Student: Which surface of the target does this nanobody cover?

Tutor: The target is a bacterial DUF302 domain-containing protein. The binder lies across a patch of helices, strands and loops, where nonpolar side chains sit among many acidic ones. All structures and outcomes here are computed rather than measured, with each effect judged by comparing predicted interfaces.

Student: I number both chains sequentially, without an antibody numbering scheme.

The target is: MRLYLLEDFTSDQITAITSRLNEMELAGAMEGIYWLPCPQELLSDVQKDHTEECGPHCMAVEINGTELRMELLVRARNKLRCECVSYASPELRAHMIKYIDDMLTELDIYV

The starting nanobody is: QVQLVESGGGLVQPGRSLRLSCAASGYTLKYKVIAWYRQAPGKQRELVASIGKYIGPSYADSVKGRFTISRDNGKNTVYLQMNSLKPEDTAVYYCNVQLKDYWGQGTQVTVSS

Here is the predicted structure of the unmutated complex.
Amino acid sequence: MRLYLLEDFTSDQITAITSRLNEMELAGAMEGIYWLPCPQELLSDVQKDHTEECGPHCMAVEINGTELRMELLVRARNKLRCECVSYASPELRAHMIKYIDDMLTELDIYV
Amino acid sequence: QVQLVESGGGLVQPGRSLRLSCAASGYTLKYKVIAWYRQAPGKQRELVASIGKYIGPSYADSVKGRFTISRDNGKNTVYLQMNSLKPEDTAVYYCNVQLKDYWGQGTQVTVSS
Repeated sequence: MRLYLLEDFTSDQITAITSRLNEMELAGAMEGIYWLPCPQELLSDVQKDHTEECGPHCMAVEINGTELRMELLVRARNKLRCECVSYASPELRAHMIKYIDDMLTELDIYV
Repeated sequence: QVQLVESGGGLVQPGRSLRLSCAASGYTLKYKVIAWYRQAPGKQRELVASIGKYIGPSYADSVKGRFTISRDNGKNTVYLQMNSLKPEDTAVYYCNVQLKDYWGQGTQVTVSS
């Protein structure tokens, strides 16, 4: 399993992160699960071809206790199993990690 | 009540430009991921461009270099600048909040001699 893990947030920091993710309306059906849409141009060719049927393609973020975990697997919103579900390229994962880090910086959270 | 209103479409000659607007009411776009989609007759809806607060603009390969998506949070509006238009860009263009079922009615763009 490949993931980006940040831990040891304070309770106030978790509240701030959760509030922002809710403002972005990224919450999934399960509590603590959020979906970050991936930029189209950084998807693989298979993922681009599948965007109409399977997309949008997202990475899952879980808030659990004092931890934030982003799975580096790119998932399809409308399809649980498909060849377009695969781990992010190095370029895409760097971009999505920066997404998380920029959000934390705006909230004045440094880990 | 969430309302997205697209505007700025029209009939133009190939090589010309249009700027589409998506204005939101009852809903703040600032932190959302906003996308433009297009649908030509008889074809499936196609993602054209998207923009988010922390994710910069991204584009479909067919429009990259010609189209620019931007956002004005003060006006609660997202734009699509469409340069060097081609007949294959002819479609109804929709804005959408990604991961939500919030869509506008669409604006027609027709590129024809």

What happens with aspartate in place of the binder's Tyr31?

Tutor: This CDR1 tyrosine rests against the target's Arg20, Glu23 and Met24. The mutant ranks about the same, so we keep the starting design. Aspartate only grazes Met24, suggesting that the ring's contacts add little overall.

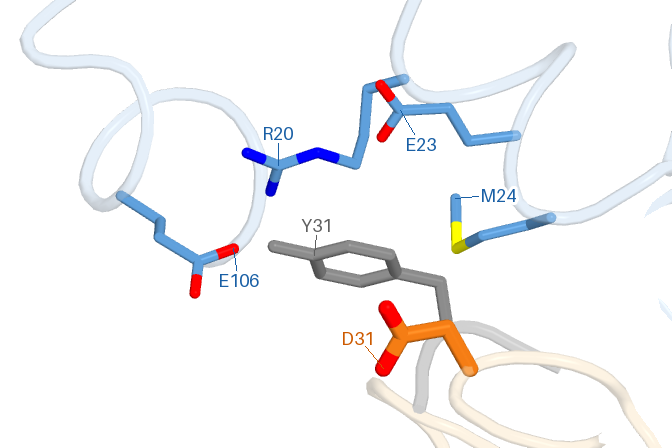
Aspartate in place of binder Tyr31 near target Arg20, Glu23, Met24 and Glu106, with the old side chain gray, the new one orange and target residues blue. In every panel, a dashed line is a polar contact in that particular model; the description keeps to bonds found in a majority of the models.

Student: And serine in place of the binder's Tyr102?

Tutor: That CDR3 residue just brushes the target's Glu25. The ranking hardly moves, and the tyrosine stays. Serine makes no lasting contact, but there was probably little to lose.

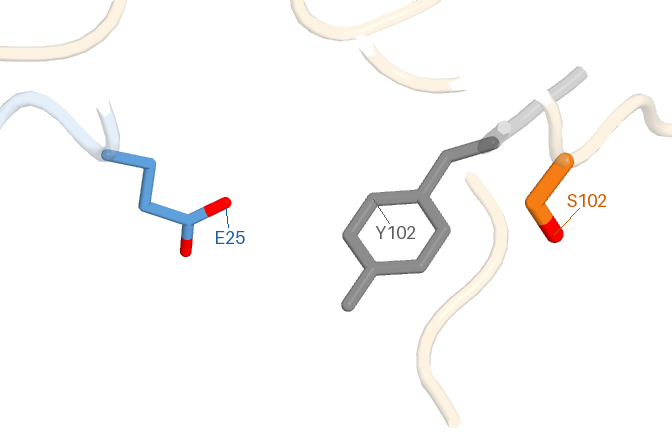
Serine in place of binder Tyr102, with target Glu25.

Student: What about glutamine in place of Ile55, in CDR2?

Tutor: The isoleucine leans on the target's Tyr99. This mutant ranks better and becomes the best design so far. Glutamine keeps that contact and hydrogen-bonds to the backbone of target Pro37, while binder Arg45 gains a salt bridge to target Glu52. A flexible amide may suit a spot offering both a ring and exposed backbone, though which contact matters is unclear.

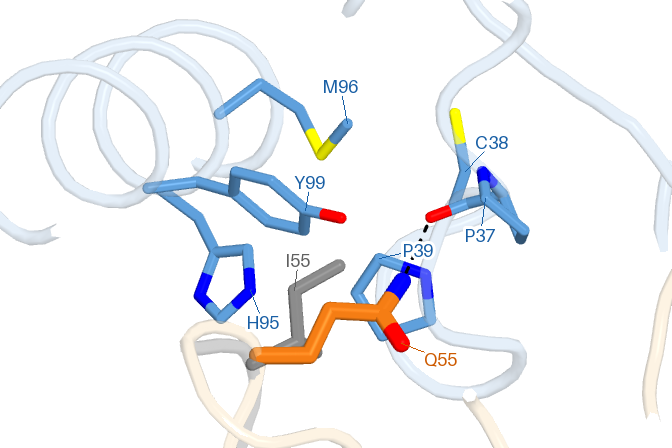
Glutamine in place of binder Ile55, with target Pro37, Pro39, His95 and Tyr99.

Student: Suppose the binder takes isoleucine in place of Gln55, threonine in place of Pro57 and phenylalanine in place of Leu99.

Tutor: Gln55 has the contacts just described, Pro57 in CDR2 has no regular partner, and Leu99 in CDR3 lies against the target's Trp35, Pro37, Cys58 and Arg77. The combination ranks worse and is dropped. Phenylalanine also reaches target Leu26 and Pro56, threonine skims Glu41, and isoleucine spreads over Pro37 to Pro39 and Tyr99, with a backbone hydrogen bond to His95. The hydrogen bond to Pro37 and the binder's Arg45 salt bridge disappear. Undoing the glutamine may contribute, but no single substitution can be blamed.

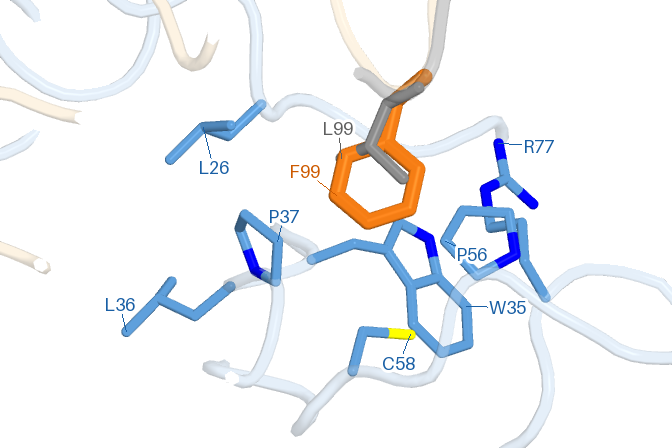
Phenylalanine in place of binder Leu99, with target Leu26, Trp35, Pro37, Pro56, Cys58 and Arg77.

Student: How does tryptophan in place of Tyr59 fare?

Tutor: This CDR2 residue uses its backbone to hydrogen-bond to the target's Glu41. The mutant ranks about level and is not adopted. The bond survives and the larger ring settles against Glu41, but other contacts go, including binder Lys64's salt bridge to that glutamate. Gains and losses may cancel.

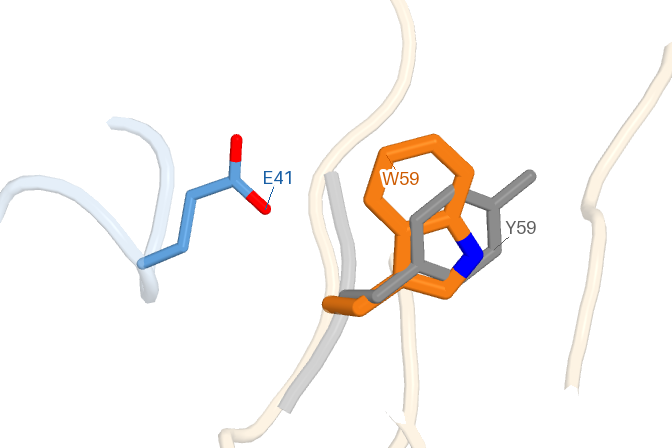
Tryptophan in place of binder Tyr59, with target Glu41.

Student: What does leucine in place of Tyr54 do?

Tutor: Tyr54, in CDR2, hydrogen-bonds to the target's Arg20 and Glu106 and nestles among Met24, Tyr99, Asp102, Met103 and Glu106. With leucine the design ranks far worse, and no reliable pose emerges. Leucine lacks both ring and hydroxyl, so it probably cannot fill the site or reach its polar rim.

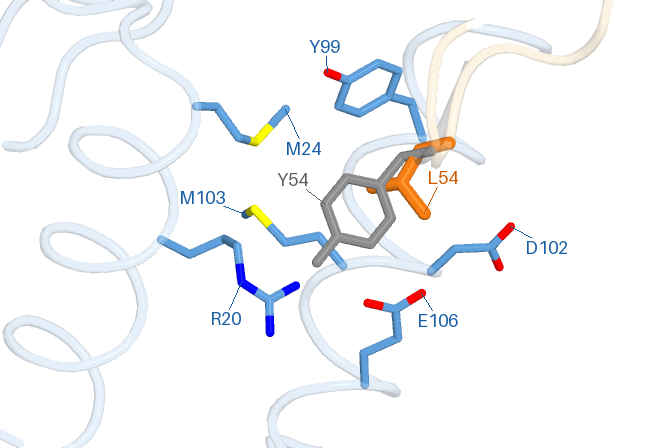
Leucine in place of binder Tyr54, with target Arg20, Met24, Tyr99, Met103 and Glu106.

Student: And isoleucine in place of Tyr54?

Tutor: It replaces the same ring between the target's helices. This too ranks far worse, leaving the binder's placement uncertain. A branched aliphatic side chain seems a poor substitute, so tyrosine stays.

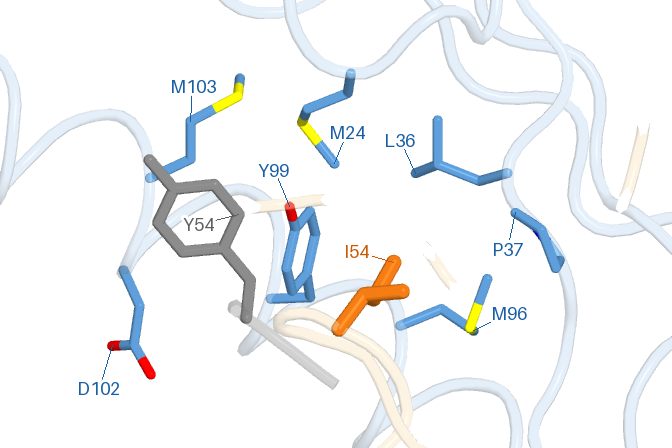
Isoleucine in place of binder Tyr54, with target Met24, Tyr99, Asp102 and Met103.

Student: What about leucine in place of Tyr27, in CDR1?

Tutor: The tyrosine touches and hydrogen-bonds to the target's Glu25. The ranking is essentially unchanged, and leucine is not kept. It has no steady partner, but binder Lys32 forms a salt bridge with Glu25, which may compensate.

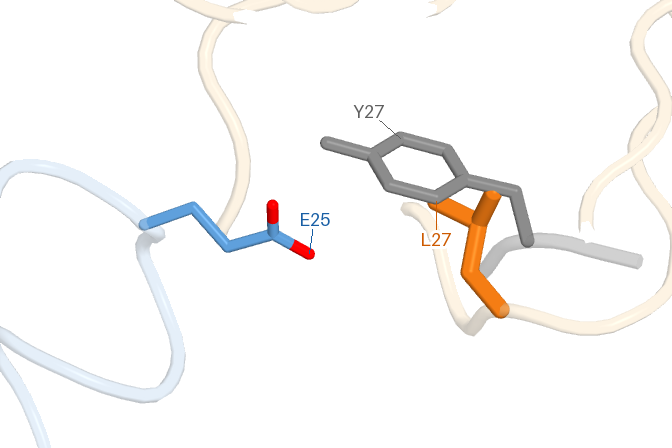
Leucine in place of binder Tyr27, with target Glu25.

Student: And leucine in place of Tyr31?

Tutor: That is the ring against the target's Arg20, Glu23 and Met24. The mutant ranks better, making it the best design so far. Leucine contacts Glu23 and Met24, while binder Lys32 loses its hydrogen bond to the Glu23 backbone. A compact nonpolar group may fit beside the methionine more comfortably, though the contacts alone do not explain the gain.

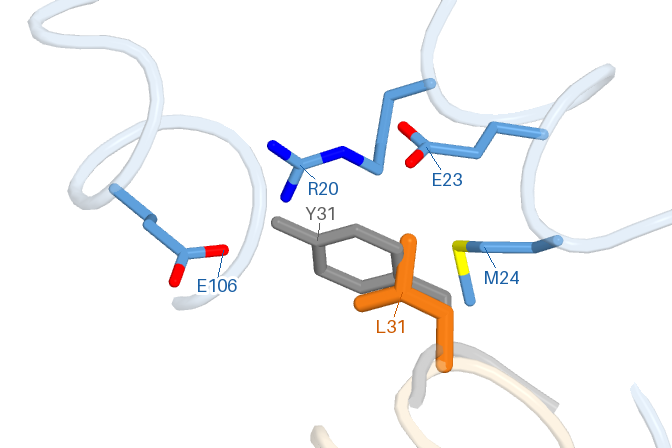
Leucine in place of binder Tyr31, with target Arg20, Glu23 and Met24.

Student: What happens with serine in place of that Leu31?

Tutor: Leucine covers the target's Glu23 and Met24. Serine ranks far worse, with no dependable pose, so leucine remains. Lost nonpolar contact may contribute, but aspartate was tolerated in an earlier design, so that cannot be the whole explanation.

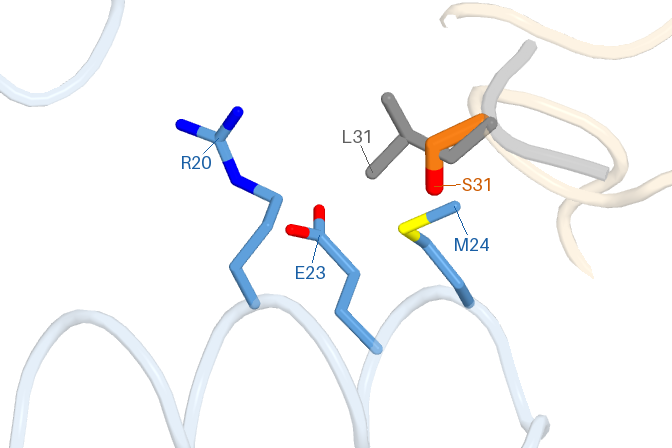
Serine in place of binder Leu31, with target Arg20, Glu23 and Met24.

Student: How about aspartate in place of Tyr54?

Tutor: The tyrosine still links the target's Arg20 and Glu106 and lies against Met24, Tyr99, Asp102 and Met103. The result ranks far worse, and the complex cannot be modelled with confidence. Aspartate removes the ring and would bring negative charge near target Asp102 and Glu106, both plausible penalties.

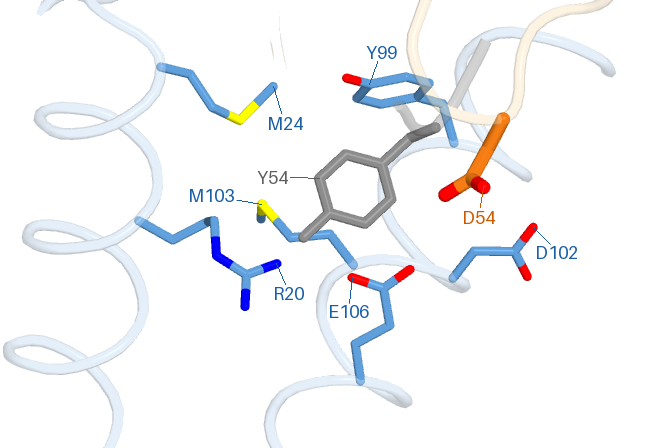
Aspartate in place of binder Tyr54, with target Arg20, Tyr99, Asp102 and Glu106.

Student: And phenylalanine in place of Tyr54?

Tutor: This removes only the hydroxyl that bonds to the target's Arg20 and Glu106. It ranks worse, though less drastically than aspartate. The ring keeps its packing partners, but the hydrogen bonds are gone. The ring therefore appears to seat the binder, with the hydroxyl adding to the predicted binding. We keep tyrosine.

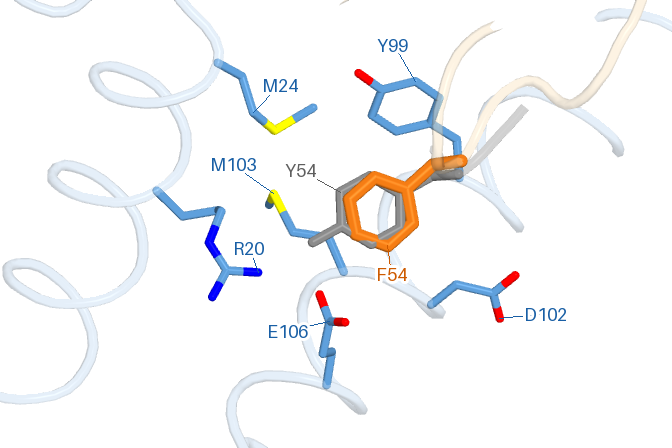
Phenylalanine in place of binder Tyr54, with target Arg20, Met24, Tyr99, Met103 and Glu106.

Student: What about histidine in place of Gln55?

Tutor: In the best design so far, glutamine hydrogen-bonds to the backbone of target Pro37 and touches Pro39 and Tyr99. Histidine ranks far worse and is discarded. It makes the same contacts, so they do not explain the drop, and that hydrogen bond is evidently not enough by itself.

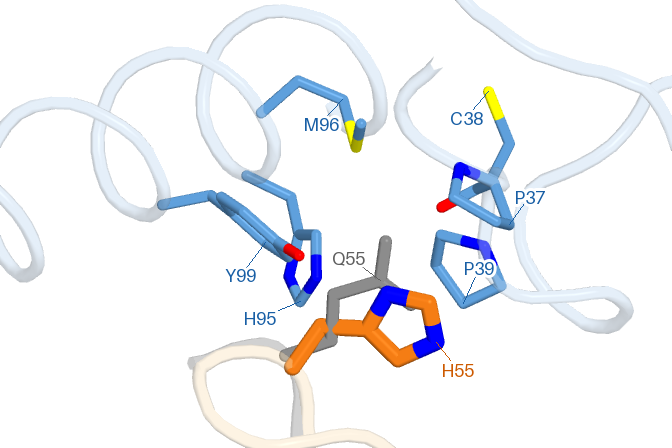
Histidine in place of binder Gln55, with target Pro37, Pro39 and Tyr99.

Student: Suppose the binder has serine in place of Tyr54, tyrosine in place of Ser58 and phenylalanine in place of Leu99.

Tutor: Tyr54 occupies its site between the helices. Ser58, in CDR2, touches the target's Pro39 and Glu41 and hydrogen-bonds to the Gln40 backbone, while Leu99 rests on target Trp35 and Pro37. Together they rank far worse, without a trustworthy pose, and none is kept. Losing Tyr54 could account for this, but the effects cannot be separated.

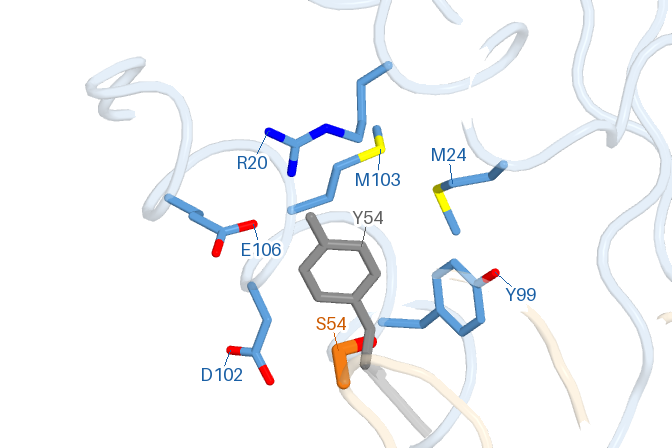
Serine in place of binder Tyr54, laid onto the earlier design's pose, with target Arg20, Met24, Tyr99 and Glu106.

Student: What does arginine in place of Tyr27 do?

Tutor: Tyr27 still lies against the target's Glu25 and hydrogen-bonds to it. The mutant ranks worse, so it is set aside. Despite its opposite charge, arginine hardly meets Glu25, which pairs with binder Lys32 instead. Lys32 also loses contact with target Met24, and binder Val33 with target Pro37. Since leucine was tolerated, a shift in CDR1 seems a likelier cause than the missing hydrogen bond.

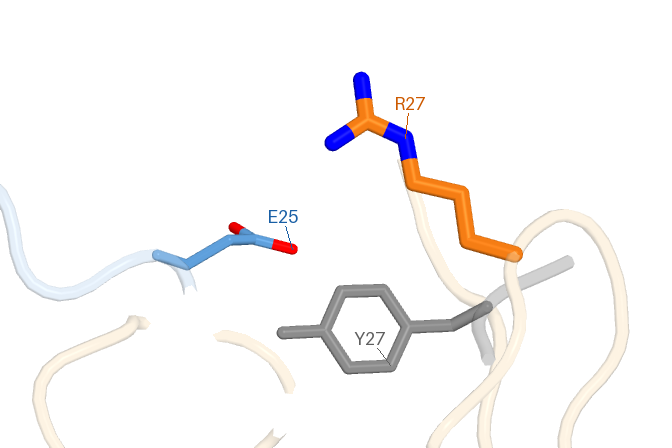
Arginine in place of binder Tyr27, with target Glu25.

Student: And threonine in place of Tyr27, isoleucine in place of Val33 and aspartate in place of Ser58, all together?

Tutor: Tyr27 engages the target's Glu25, Val33 in CDR1 sits on Pro37, and Ser58 lies along Pro39 to Glu41. This mutant ranks better and is now the best design so far. Threonine only brushes Glu25, which forms a salt bridge with binder Lys32, and isoleucine stays on Pro37. Aspartate packs against target Pro39 and Gln40 and hydrogen-bonds to the backbone of Gln40 and Glu41, despite the like charge on Glu41. Binder Gln55 loses its hydrogen bond to Pro37. A carboxylate is a good acceptor for backbone amides, which may help, but the credit belongs to the set.

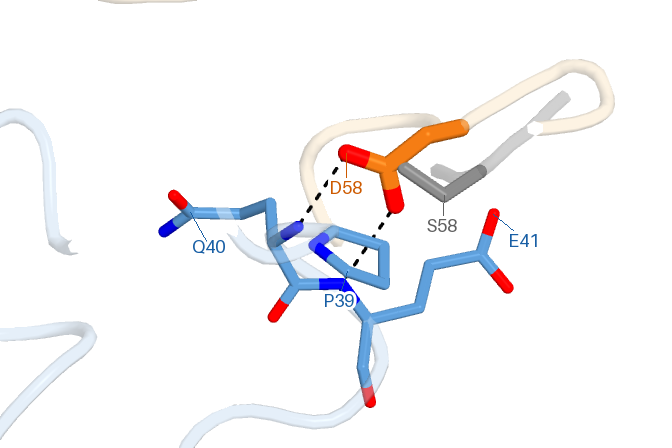
Aspartate in place of binder Ser58, with target Pro39, Gln40 and Glu41.

Student: In this design, what happens with leucine in place of Tyr54?

Tutor: Tyrosine has the same partners as before, including the target's Arg20, Met24 and Glu106. Leucine ranks worse and is not retained. This time a pose holds, with leucine against target Tyr99, Asp102, Met103 and Glu106, but without the hydrogen bonds or the Met24 contact. The substitutions adopted since the earlier leucine mutant may cushion the loss.

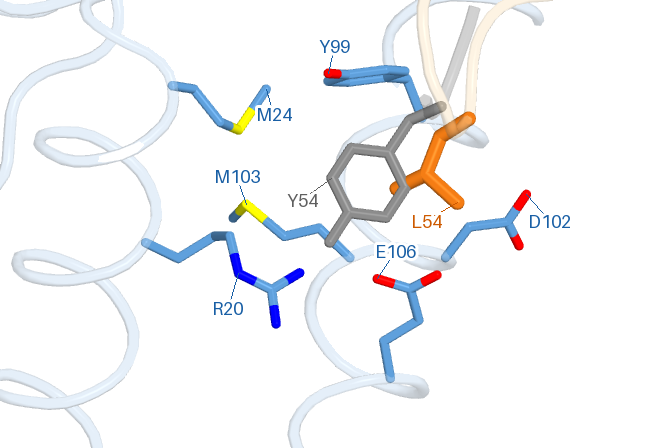
Leucine in place of binder Tyr54, with target Arg20, Met24, Tyr99, Met103 and Glu106.

Student: And tyrosine in place of Lys32?

Tutor: This CDR1 lysine hydrogen-bonds to the backbone of target Glu23 and forms a salt bridge with Glu25. The mutant ranks far worse, and no convincing pose is found. A bulky, neutral ring probably cannot replace a flexible positive side chain at this acidic edge.

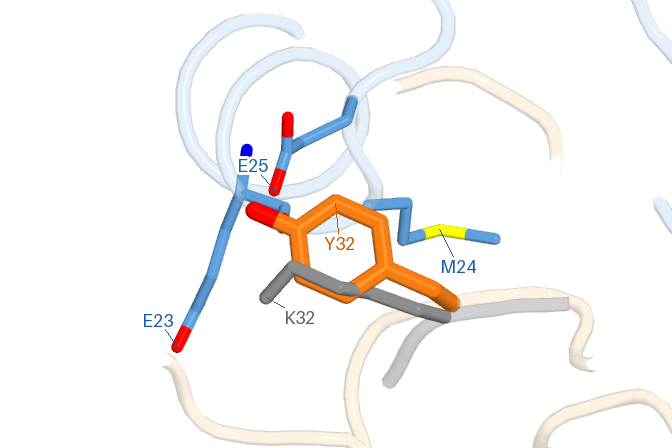
Tyrosine in place of binder Lys32, laid onto the earlier design's pose, with target Glu23, Met24 and Glu25.

Student: Which design is best overall?

Tutor: The one carrying Thr27, Leu31, Ile33, Gln55 and Asp58. It ranks far better than the start, although its predicted interface is only moderately confident and real binding is unknown.

Its sequence is: QVQLVESGGGLVQPGRSLRLSCAASGTTLKLKIIAWYRQAPGKQRELVASIGKYQGPDYADSVKGRFTISRDNGKNTVYLQMNSLKPEDTAVYYCNVQLKDYWGQGTQVTVSS

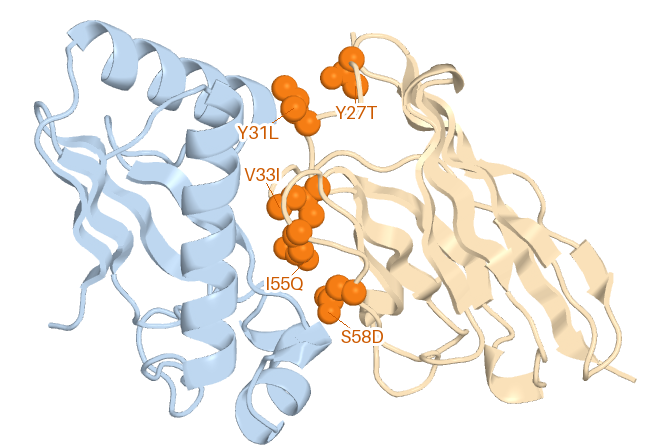
The whole final complex, with the target pale blue, the binder pale orange and side chains that differ from the start as orange spheres.

Student: So what does this target want from a binder?

Tutor: Above all, the predictions favor tyrosine at binder position 54, with its ring among the target's Met24, Tyr99 and Met103 and its hydroxyl reaching Arg20 and Glu106. They also favor lysine at 32 beside target Glu23 and Glu25, compact nonpolar leucine at 31, and glutamine at 55 against target Pro39 and Tyr99. Threonine at 27, isoleucine at 33 and aspartate at 58 are supported only as a group.

In the final model, binder Leu99 covers target Trp35 and Pro37, and binder Lys53, Lys64 and Lys100 pair with target Glu106, Glu41 and Glu25, though none of these was changed on its own. The predictions argue against replacing the binder's Tyr54, and against tyrosine at 32, serine at 31, histidine at 55 and arginine at 27, where a positive charge near an acidic residue is not enough.